# Fitting a helical minibinder to a GbsR/MarR family regulator

How do you grip a long, oily surface edged with polar groups? The site on this GbsR/MarR family transcriptional regulator from Longimonas is lined with leucine, valine and methionine, with glutamine, glutamate and arginine along its borders. A binder has to cover the hydrocarbon without stranding those polar side chains away from water.

The target sequence: MSASTSSDAGQAYNDAVASLVTFWGEMASQWGINRTMAQIHARLFCADAPMNTDEIMEALDISRGNANMNLRSLTEWRLVSKQHLPGSRKDYYEADTDVWRITARIIEERQRRELQPVQAQLEDCRAQLPETETPAATARTDMLRERLDALIDLMEAFEAVSEVLLPLVQESNTDTLGQLVQMAQLVANATDTAPRSAAANPPPTRDAPASSSPSNGTAAPSPDAA

The starting binder, 87 residues long: DEEFEEQIEALLILFFLHFADLFFDFVGPLRKALEKAEDGDDYDDAIDEFLEAIADFPEDFEELFEKYLGAFEKIDEEHEEEEEEEQ

Modelled complex:
């Protein structure tokens, strides 16, 4: 940009990167991703060239063990790839910069890490219950069996929907973003015109939509709902 | 045309992202509770908490589907109106 204020431009770049790294770490932890892992990922996403482990350690002020552990995880998630640069024996790392592929891979990995273990546990519990209309069956075991069957069916439905729609997310491009913003506003306006009696049925969980308090000072994109 | 198809695809992506977010929000706490459970009482408590948390789940999904179906219909109506005005 401007050459006459190169130190100011360099500081603005560093400040923007630091802000993005902090934000990404916070947001990714809500998805069950390790905060440091997310920060390494964001730093590599912002980099204009592959980074070796020492450069990553210095950029984030983390230990070598912490960096290596999280880089291994990022590689397993396919969010980062290991590179071998000519003339160097050091391992270098580069992040995929396609935000739609990143989004799809995060969702895929959450399915593997969050959904599949629960599904397996529910199926194991169901397999231990007596069949209906046998001497061991009771009203309580029949009720639990029906509830477990419903939960298992729901998880299978999510996987089926994900198989259909996840490729669409993965193959999206930057032209999609503008339409996404417009569609998000359309959906938000529809929500504001369909009121619900939340007071008559308060949520029993401690995780309301703003469970960590309204510490997210960013205004929602809803200038006027009705 | 091409703009209409892009709008439909964007709305499908938004639907999926909201669907996934809603789904993981209710499944995640159960997964964590089950990972920590080491006896049957812990399992019973985790399941009871999960069942209470999902009491509104079918209604939440119905609301989600209705919002997005309405949005799809509005886009389709606007597209048809634009084609009629161009004639």
């Amino acid at each position: 940009m401007s050459a006459s204020t190169s130190s100011d431009a360099g500081q603005a770049y560093n400040d923007a990167v630091a802000s993005l790294v902090t934000f990404w770490g916070e947001m990714a932890s809500q998805w069950g991703i390790n905060r440091t892992m997310a920060q390494i990922h964001a730093r590599l996403f912002c980099a204009d060239a592959p980074m070796n482990t020492d450069e990553i350690m210095e950029a984030l002020d983390i230990s070598r063990g912490n960096a290596n552990m999280n880089l291994r995880s990022l590689t397993e998630w396919r969010l980062v790839s290991k590179q071998h640069l000519p003339g160097s024996r050091k391992d270098y790392y580069e992040a995929d910069t396609d935000v739609w592929r990143i989004t799809a891979r995060i969702i895929e990995e959450r399915q593997r890490r969050e959904l599949q273990p629960v599904q397996a546990q529910l199926e194991d519990c169901r397999a231990q219950l007596p069949e209906t209309e046998t001497p061991a069956a009771t009203a309580r075991t029949d009720m639990l069996r029906e509830r477990l069957d419903a939960l298992i069916d729901l998880m299978e439905a999510f996987e089926a929907v994900s198989e259909v729609l996840l490729p669409l997310v993965q193959e999206s491009n930057t032209d999609t973003l503008g339409q996404l913003v417009q569609m998000a506003q359309l959906v938000a306006n529809a929500t504001d015109t369909a009121p619900r009696s939340a007071a008559a049925n308060p949520p029993p969980t401690r995780d309301a939509p703003a469970s960590s308090s309204p510490s997210n000072g960013t205004a929602a994109p809803s200038p006027d709902a009705a | 045309d091409e703009e209409f198809e892009e709008q439909i695809e964007a709305l499908l992506i938004l639907f999926f992202l909201h669907f996934a977010d809603l789904f993981f929000d209710f499944v995640g706490p159960l997964r964590k509770a089950l990972e920590k459970a080491e006896d049957g009482d812990d399992y019973d408590d985790a399941i009871d908490e999960f069942l209470e948390a999902i009491a509104d789940f079918p209604e939440d999904f119905e609301e989600l589907f209705e919002k997005y179906l309405g949005a799809f219909e509005k886009i389709d109506e606007e597209h048809e109106e634009e084609e009629e005005e161009e004639q």

All structures and changes in binding here are computational predictions, and none has been confirmed by measurement. Each candidate adds substitutions to the best design so far, called the parent. Residues mentioned with numbers above 87 belong to the target.

## Helix 3 and the loop before it

What happens when I54Q, F57Y and A71L go in together? The candidate is predicted to boost binding and becomes the parent. The binder's Leu71 rests against target Val187, which alanine only grazed, while loop positions 54 and 57 leave the interface. The binder also shifts, bringing Phe61 onto Leu154 and Asp48 into a salt bridge with Arg147, so no single substitution can claim the gain.

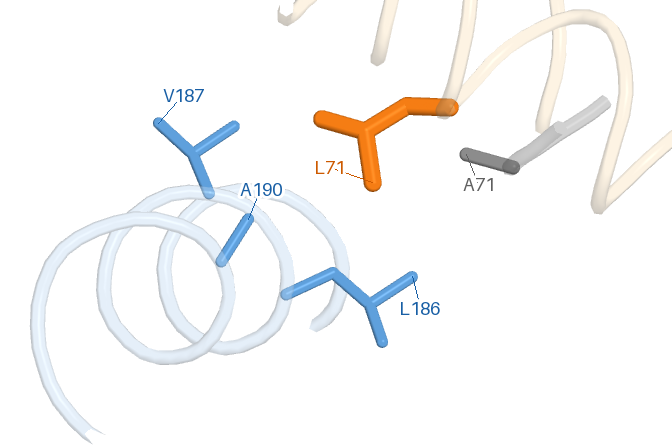
A71L beside target Leu186, Val187 and Ala190, with the old side chain in gray, the new one in orange and the target's residues in blue. Throughout, dashed lines are the polar contacts of just the one model drawn; the description keeps to bonds found in a majority of the models.

## Along helix 1 and its neighbors

How do L12F, F26Y and Y68F fare? They are predicted to be severely damaging, and no reliable binding mode emerges. In the parent all three positions meet nonpolar target residues: Leu12 touches Leu165 and Leu168, Phe26 touches Leu151 and Leu154, and Tyr68 touches Val187. Extra bulk at 12 or a buried hydroxyl at 26 could be responsible.

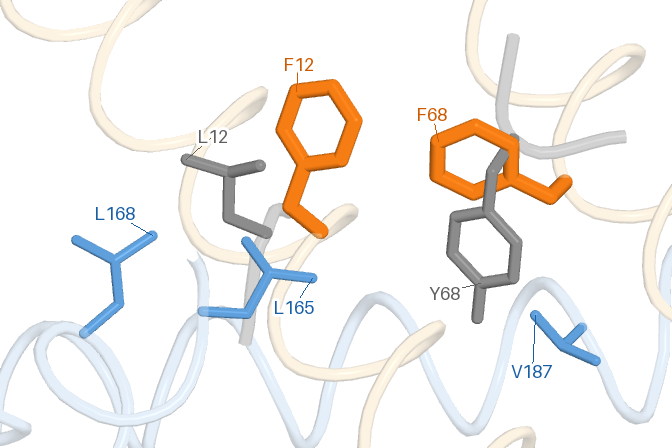
L12F and Y68F with target Leu165, Leu168 and Val187.

What about Q7I, I13M and F72A? Together they are predicted to weaken binding. The binder's Ile13 sat among target Leu168, Val169 and Leu180, whereas methionine meets Trp100 in a shifted complex. Position 7 loses Met183, as does Leu11, and Ala72 only brushes the target. The start of helix 1 appears to have slipped from its seat.

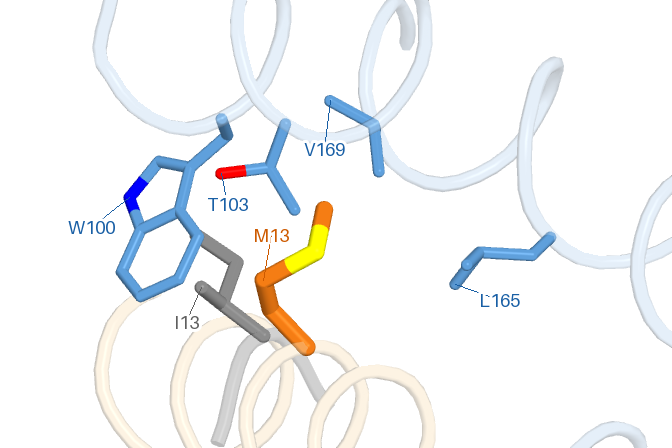
I13M, with the old binder laid onto the new pose, near target Trp100, Thr103, Leu165 and Val169.

Do I13L and Y43F change the picture? The predicted effect is negative. Leu13 ends up against target Trp100 and Thr103 as the binder moves, and Ala10 and Leu11 lose their hold on Gln179 and Met183. On helix 2, removing the hydroxyl of Tyr43 costs a hydrogen bond to Gln121. Either change could account for the decline.

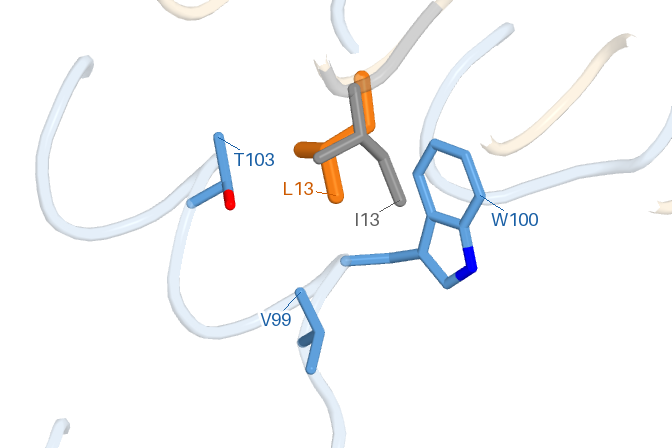
I13L, with the old binder laid onto the new pose, beside target Val99, Trp100 and Thr103.

What comes of F15N, F61V and E77M? The candidate is far inferior by the score, and its placement is uncertain. The binder's Phe15 covered target Leu165 and Phe61 covered Leu154, while Glu77 had no lasting partner. Trading those rings for a polar amide and a short branch plausibly removes too much nonpolar surface.

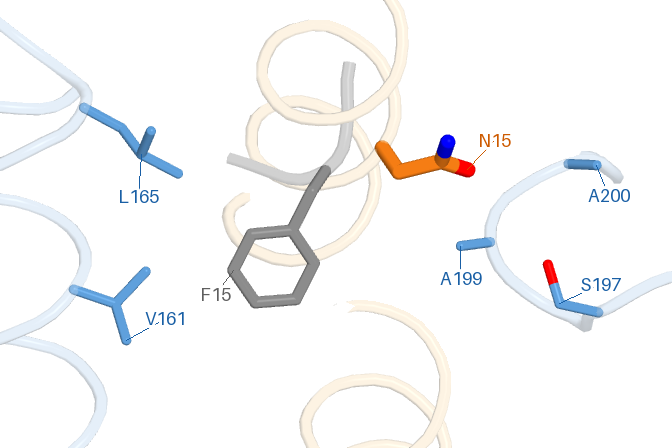
F15N with target Val161, Leu165, Ser197, Ala199 and Ala200.

Where do Q7L, A10S and F50I lead? They are predicted to be tolerated, with no real gain, so the parent stays. Ser10 forms a hydrogen bond to target Gln179 where alanine lay against Gln179 and Leu180. Leu7 only skims Met183, and position 50 gives up a faint contact with Leu151. The new bond may simply offset packing lost as the binder shifts.

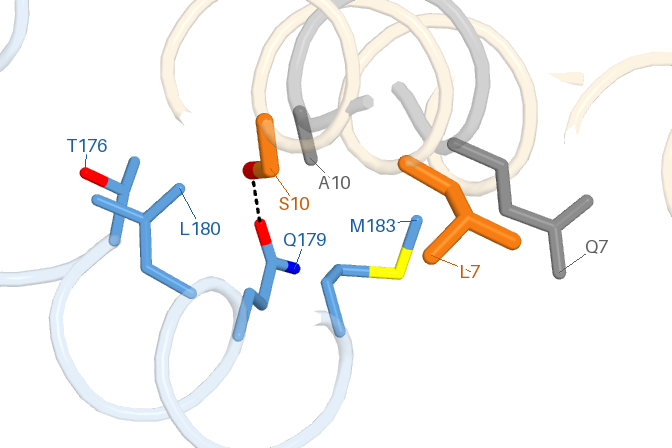
A10S and Q7L near target Thr176, Gln179, Leu180 and Met183.

## The middle and far end of helix 1

What do H18Q and V27I do? The pair is predicted to strengthen binding and is carried forward. Ile27 keeps valine's contact with target Met155 and also reaches Val118, while Gln18 lightly touches Val187. An extra carbon filling nonpolar space is a reasonable explanation, though the two substitutions are not tested apart.

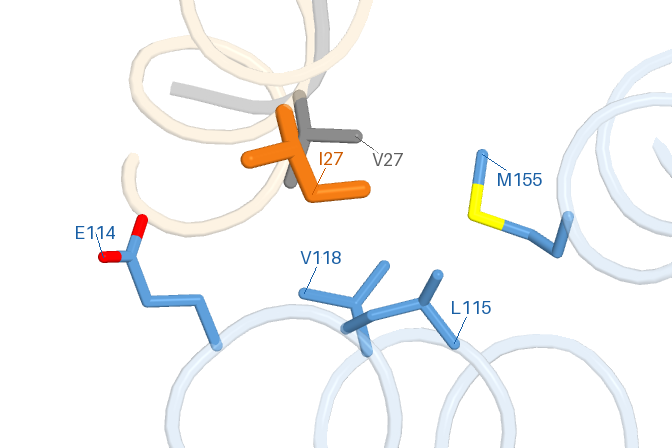
V27I among target Glu114, Leu115, Val118 and Met155.

How does the parent respond to F26M and E73M? Binding is predicted to diminish. The binder's Phe26 spanned target Leu151 and Leu154, but methionine holds only Leu154, and neighboring Ile27 loses Val118 and Met155. Position 73 stays clear of the target, which suggests that the broad ring at 26 is what is missed.

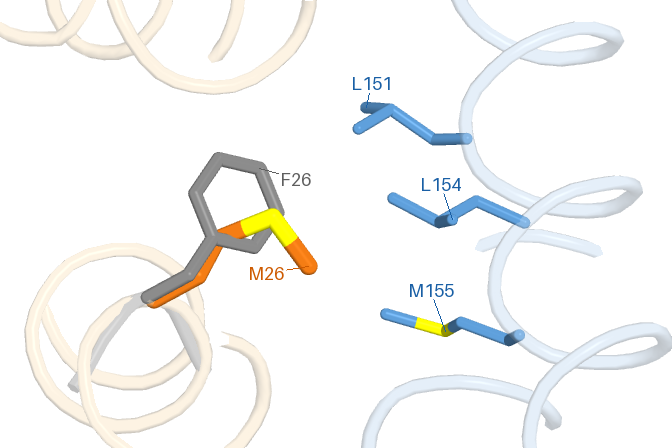
F26M beside target Leu151, Leu154 and Met155.

What follows from F19W, E63D and L71A? This candidate is inferior by the score. Trp19 meets target Phe158 and Val161 just as phenylalanine did, but the binder's Phe15 loses Leu165, and Phe16 loses Val161 and Val169. Ala71 trades Val187 for Leu186, and Asp63 finds no partner. The larger ring may be crowding its neighbors off the surface.

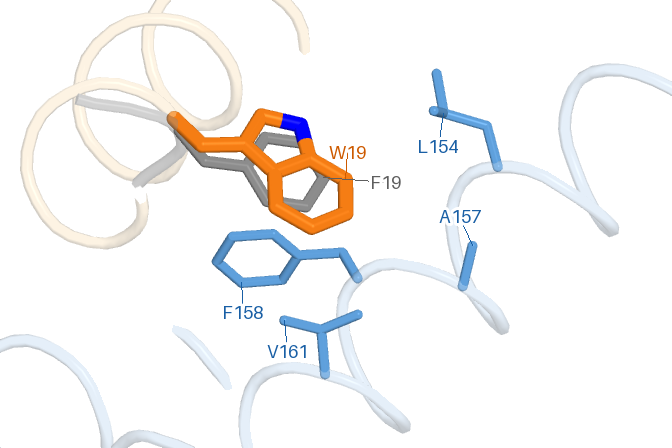
F19W with target Leu154, Ala157, Phe158 and Val161.

And F16Y, L34F and A55D? These are predicted to be advantageous, making this the new parent. Tyr16 keeps the whole pocket that phenylalanine occupied, including target Ile107, Phe158 and Leu165, and adds a hydrogen bond to Ser162. A hydroxyl can suit an oily pocket when a polar partner waits there. Phe34 adds Val118 to leucine's contacts with Gln121 and Leu122, while Asp55 stays off the target. Both rings may contribute.

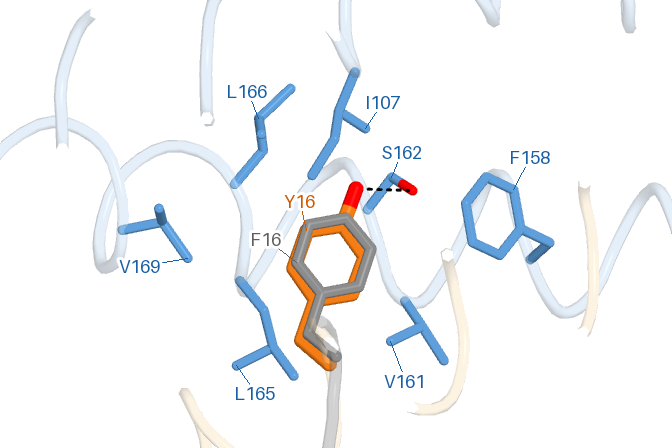
F16Y amid target Ile107, Phe158, Val161, Ser162, Leu165, Leu166 and Val169.

What is the effect of F19W, E63D and K74I? They are predicted to weaken binding sharply. Trp19 exchanges target Leu154 for Ala157, and the binder's Leu12, Phe15 and Tyr16 lose Leu168, Leu165 and Val169, respectively. The changes at 63 and 74 involve only glancing contacts, so disturbed packing along helix 1 seems the likelier cause.

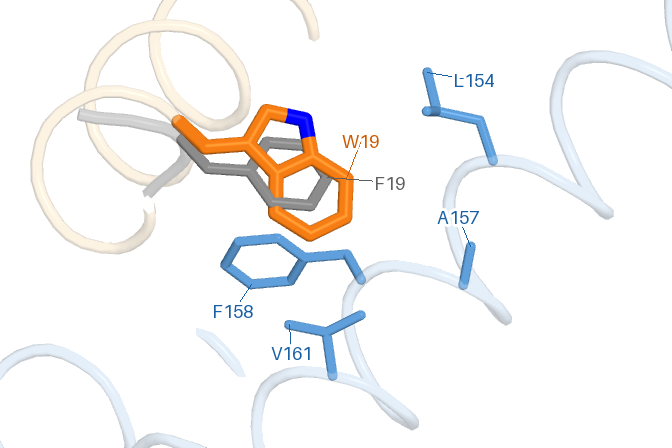
F19W near target Leu154, Ala157, Phe158 and Val161.

## Helices 2 and 3

How do I47L, L71A and I75V compare with the parent? Their predicted effect is negative. The binder's Ile47 joined target Leu122, Cys125 and Leu148, whereas leucine keeps only Leu148 and picks up Leu144. Ala71 lets go of Leu186, and Val75 remains peripheral. Isoleucine and leucine are the same size, so any cost at 47 probably comes from where the side chain branches.

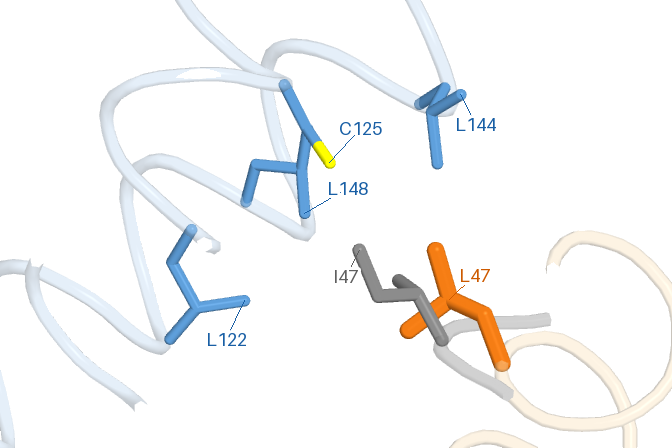
I47L among target Leu122, Cys125, Leu144 and Leu148.

What do F65L and G70A bring? They are predicted to diminish binding. Neither position holds the target before or after, so direct contacts offer no explanation. Elsewhere the binder's Phe19 loses Leu154 and Ile27 loses Glu114, perhaps because its helices settle differently against each other.

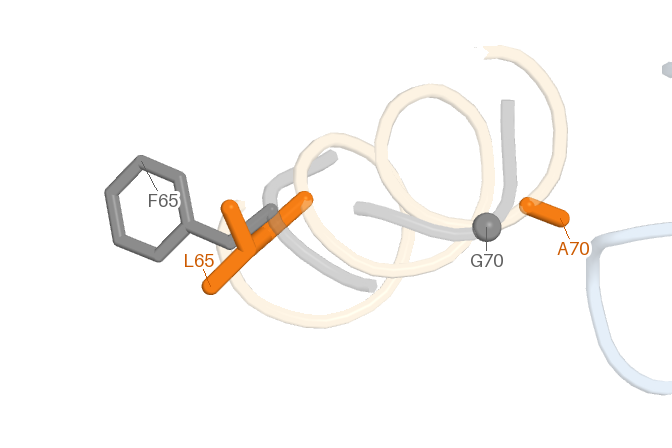
F65L and G70A, with no target residue close enough to be drawn.

## Across the face of helix 1

What happens with A10V, L14D and F24A? The predicted effect is strongly negative, leaving no dependable model of the complex. The binder's Ala10 fitted against target Gln179, Leu180 and Met183, Leu14 against Leu180, Met183 and Ala184, and Phe24 against Arg110, Gln111, Glu114 and Phe158. Crowding at 10, a buried charge at 14 and a missing ring at 24 are all plausible causes.

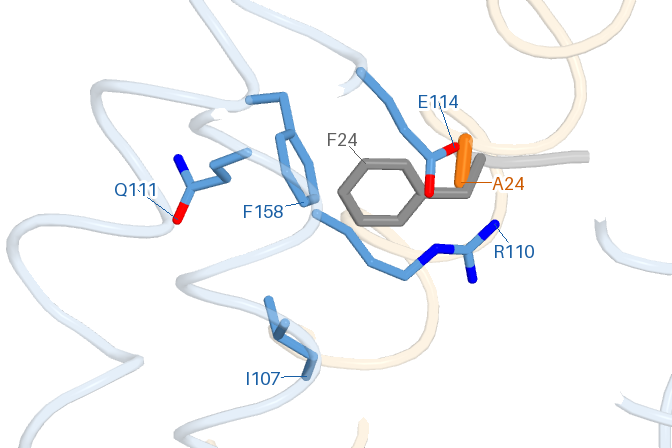
F24A, with the candidate laid onto the parent's pose, near target Ile107, Arg110, Gln111, Glu114 and Phe158.

How about I13M with K67F? The pair is predicted to be damaging. Met13 keeps isoleucine's partners and extends to target Trp100, Ser172 and Thr176, while Phe67 adds Ala190 to Val187. However, the binder's Glu6 approaches the like-charged Asp175, and Phe24 and Ile27 lose Glu114. Touching more of the target locally need not mean a better overall fit.

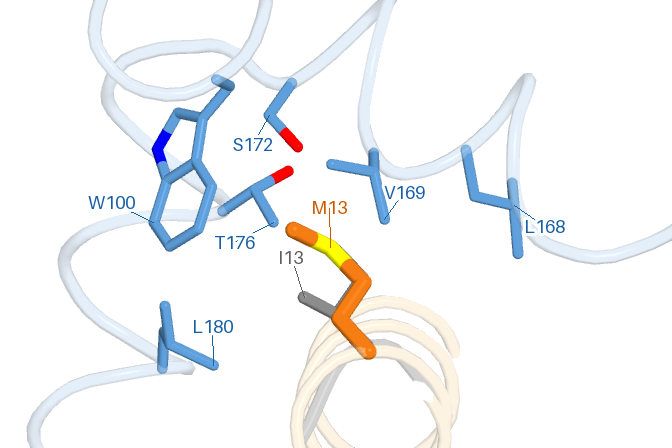
I13M with target Trp100, Leu168, Val169, Ser172, Thr176 and Leu180.

What do F23V, E63D and L71A amount to? They are predicted to leave binding about unchanged, and the parent is kept. The binder's Phe23 touched target Leu115, Leu154, Met155 and Phe158, yet valine retains only Phe158. Asp63 and Ala71 merely graze the target. Lys74 gains Leu186 and Ile75 gains Met183, but the contacts do not really explain such tolerance.

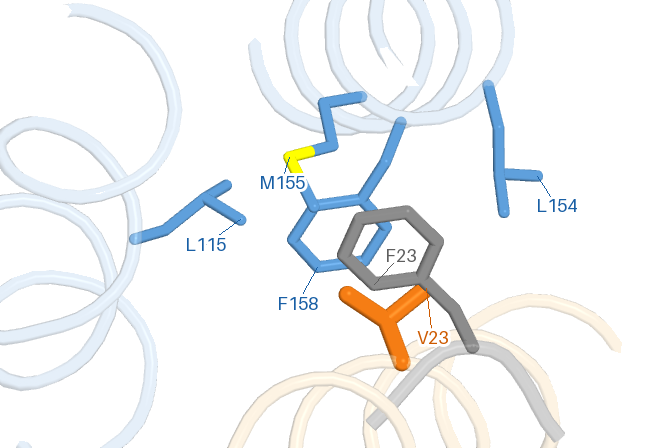
F23V beside target Leu115, Leu154, Met155 and Phe158.

What about F19W and L71A on their own? The candidate is far inferior by the score. Position 19 loses target Leu154, position 71 loses Val187, and the binder shifts, pulling Ile47 from Leu122 and Leu51 from Leu151. L71A was tolerated in the previous candidate and every candidate with Trp19 declines, so tryptophan is the stronger suspect.

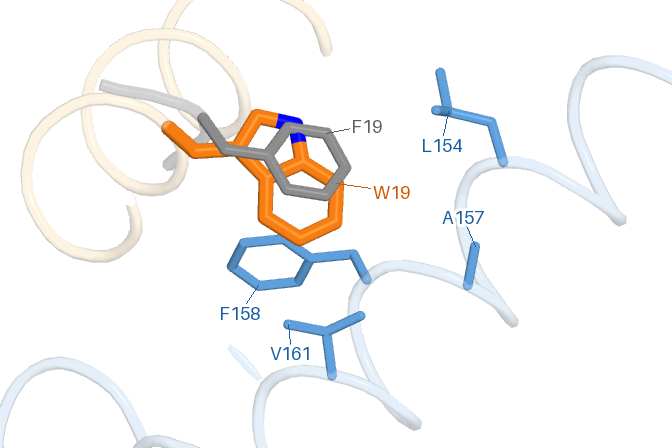
F19W alongside target Leu154, Ala157, Phe158 and Val161.

## The whole interface

The best design carries F16Y, H18Q, V27I, L34F, I54Q, A55D, F57Y and A71L. It is predicted to bind far better than the starting design, with a confidently modelled interface.

Its sequence: DEEFEEQIEALLILFYLQFADLFFDFIGPLRKAFEKAEDGDDYDDAIDEFLEAQDDYPEDFEELFEKYLGLFEKIDEEHEEEEEEEQ

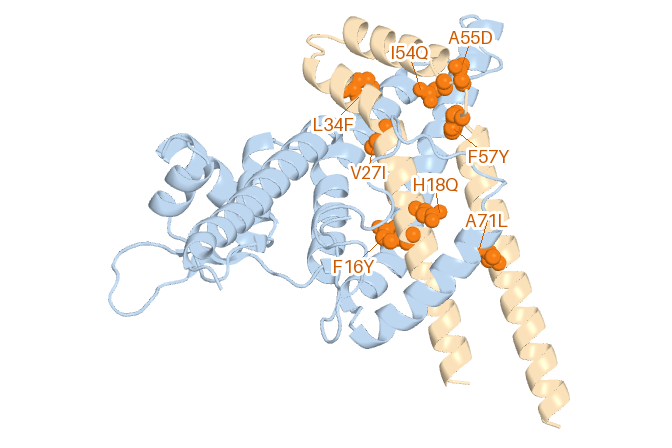
The final complex, with the target in pale blue, the binder in pale orange and side chains that differ from the start as orange spheres.

The predictions favor a long nonpolar face on the binder's helix 1. Small Ala10 and aliphatic Leu12, Ile13 and Leu14 cover the target around Leu168 and Leu180. Rings at 15, 16, 19, 24 and 26 cover the central stretch around Leu154, Phe158 and Leu165, while Ile27 and Phe34 continue along Leu115, Val118 and Leu122. Ile47 and Phe61 add support from the other helices. Positions 23 and 71 appear more forgiving of small side chains.

Polar groups are favored where the target offers a partner, as with the binder's Tyr16 at Ser162 and Arg31 at Glu114. Although substitutions were only tested in groups, the predictions argue against tryptophan at 19, leucine or methionine at 13, smaller side chains at 24, 26 and 61, and charged or polar replacements at 14 and 15.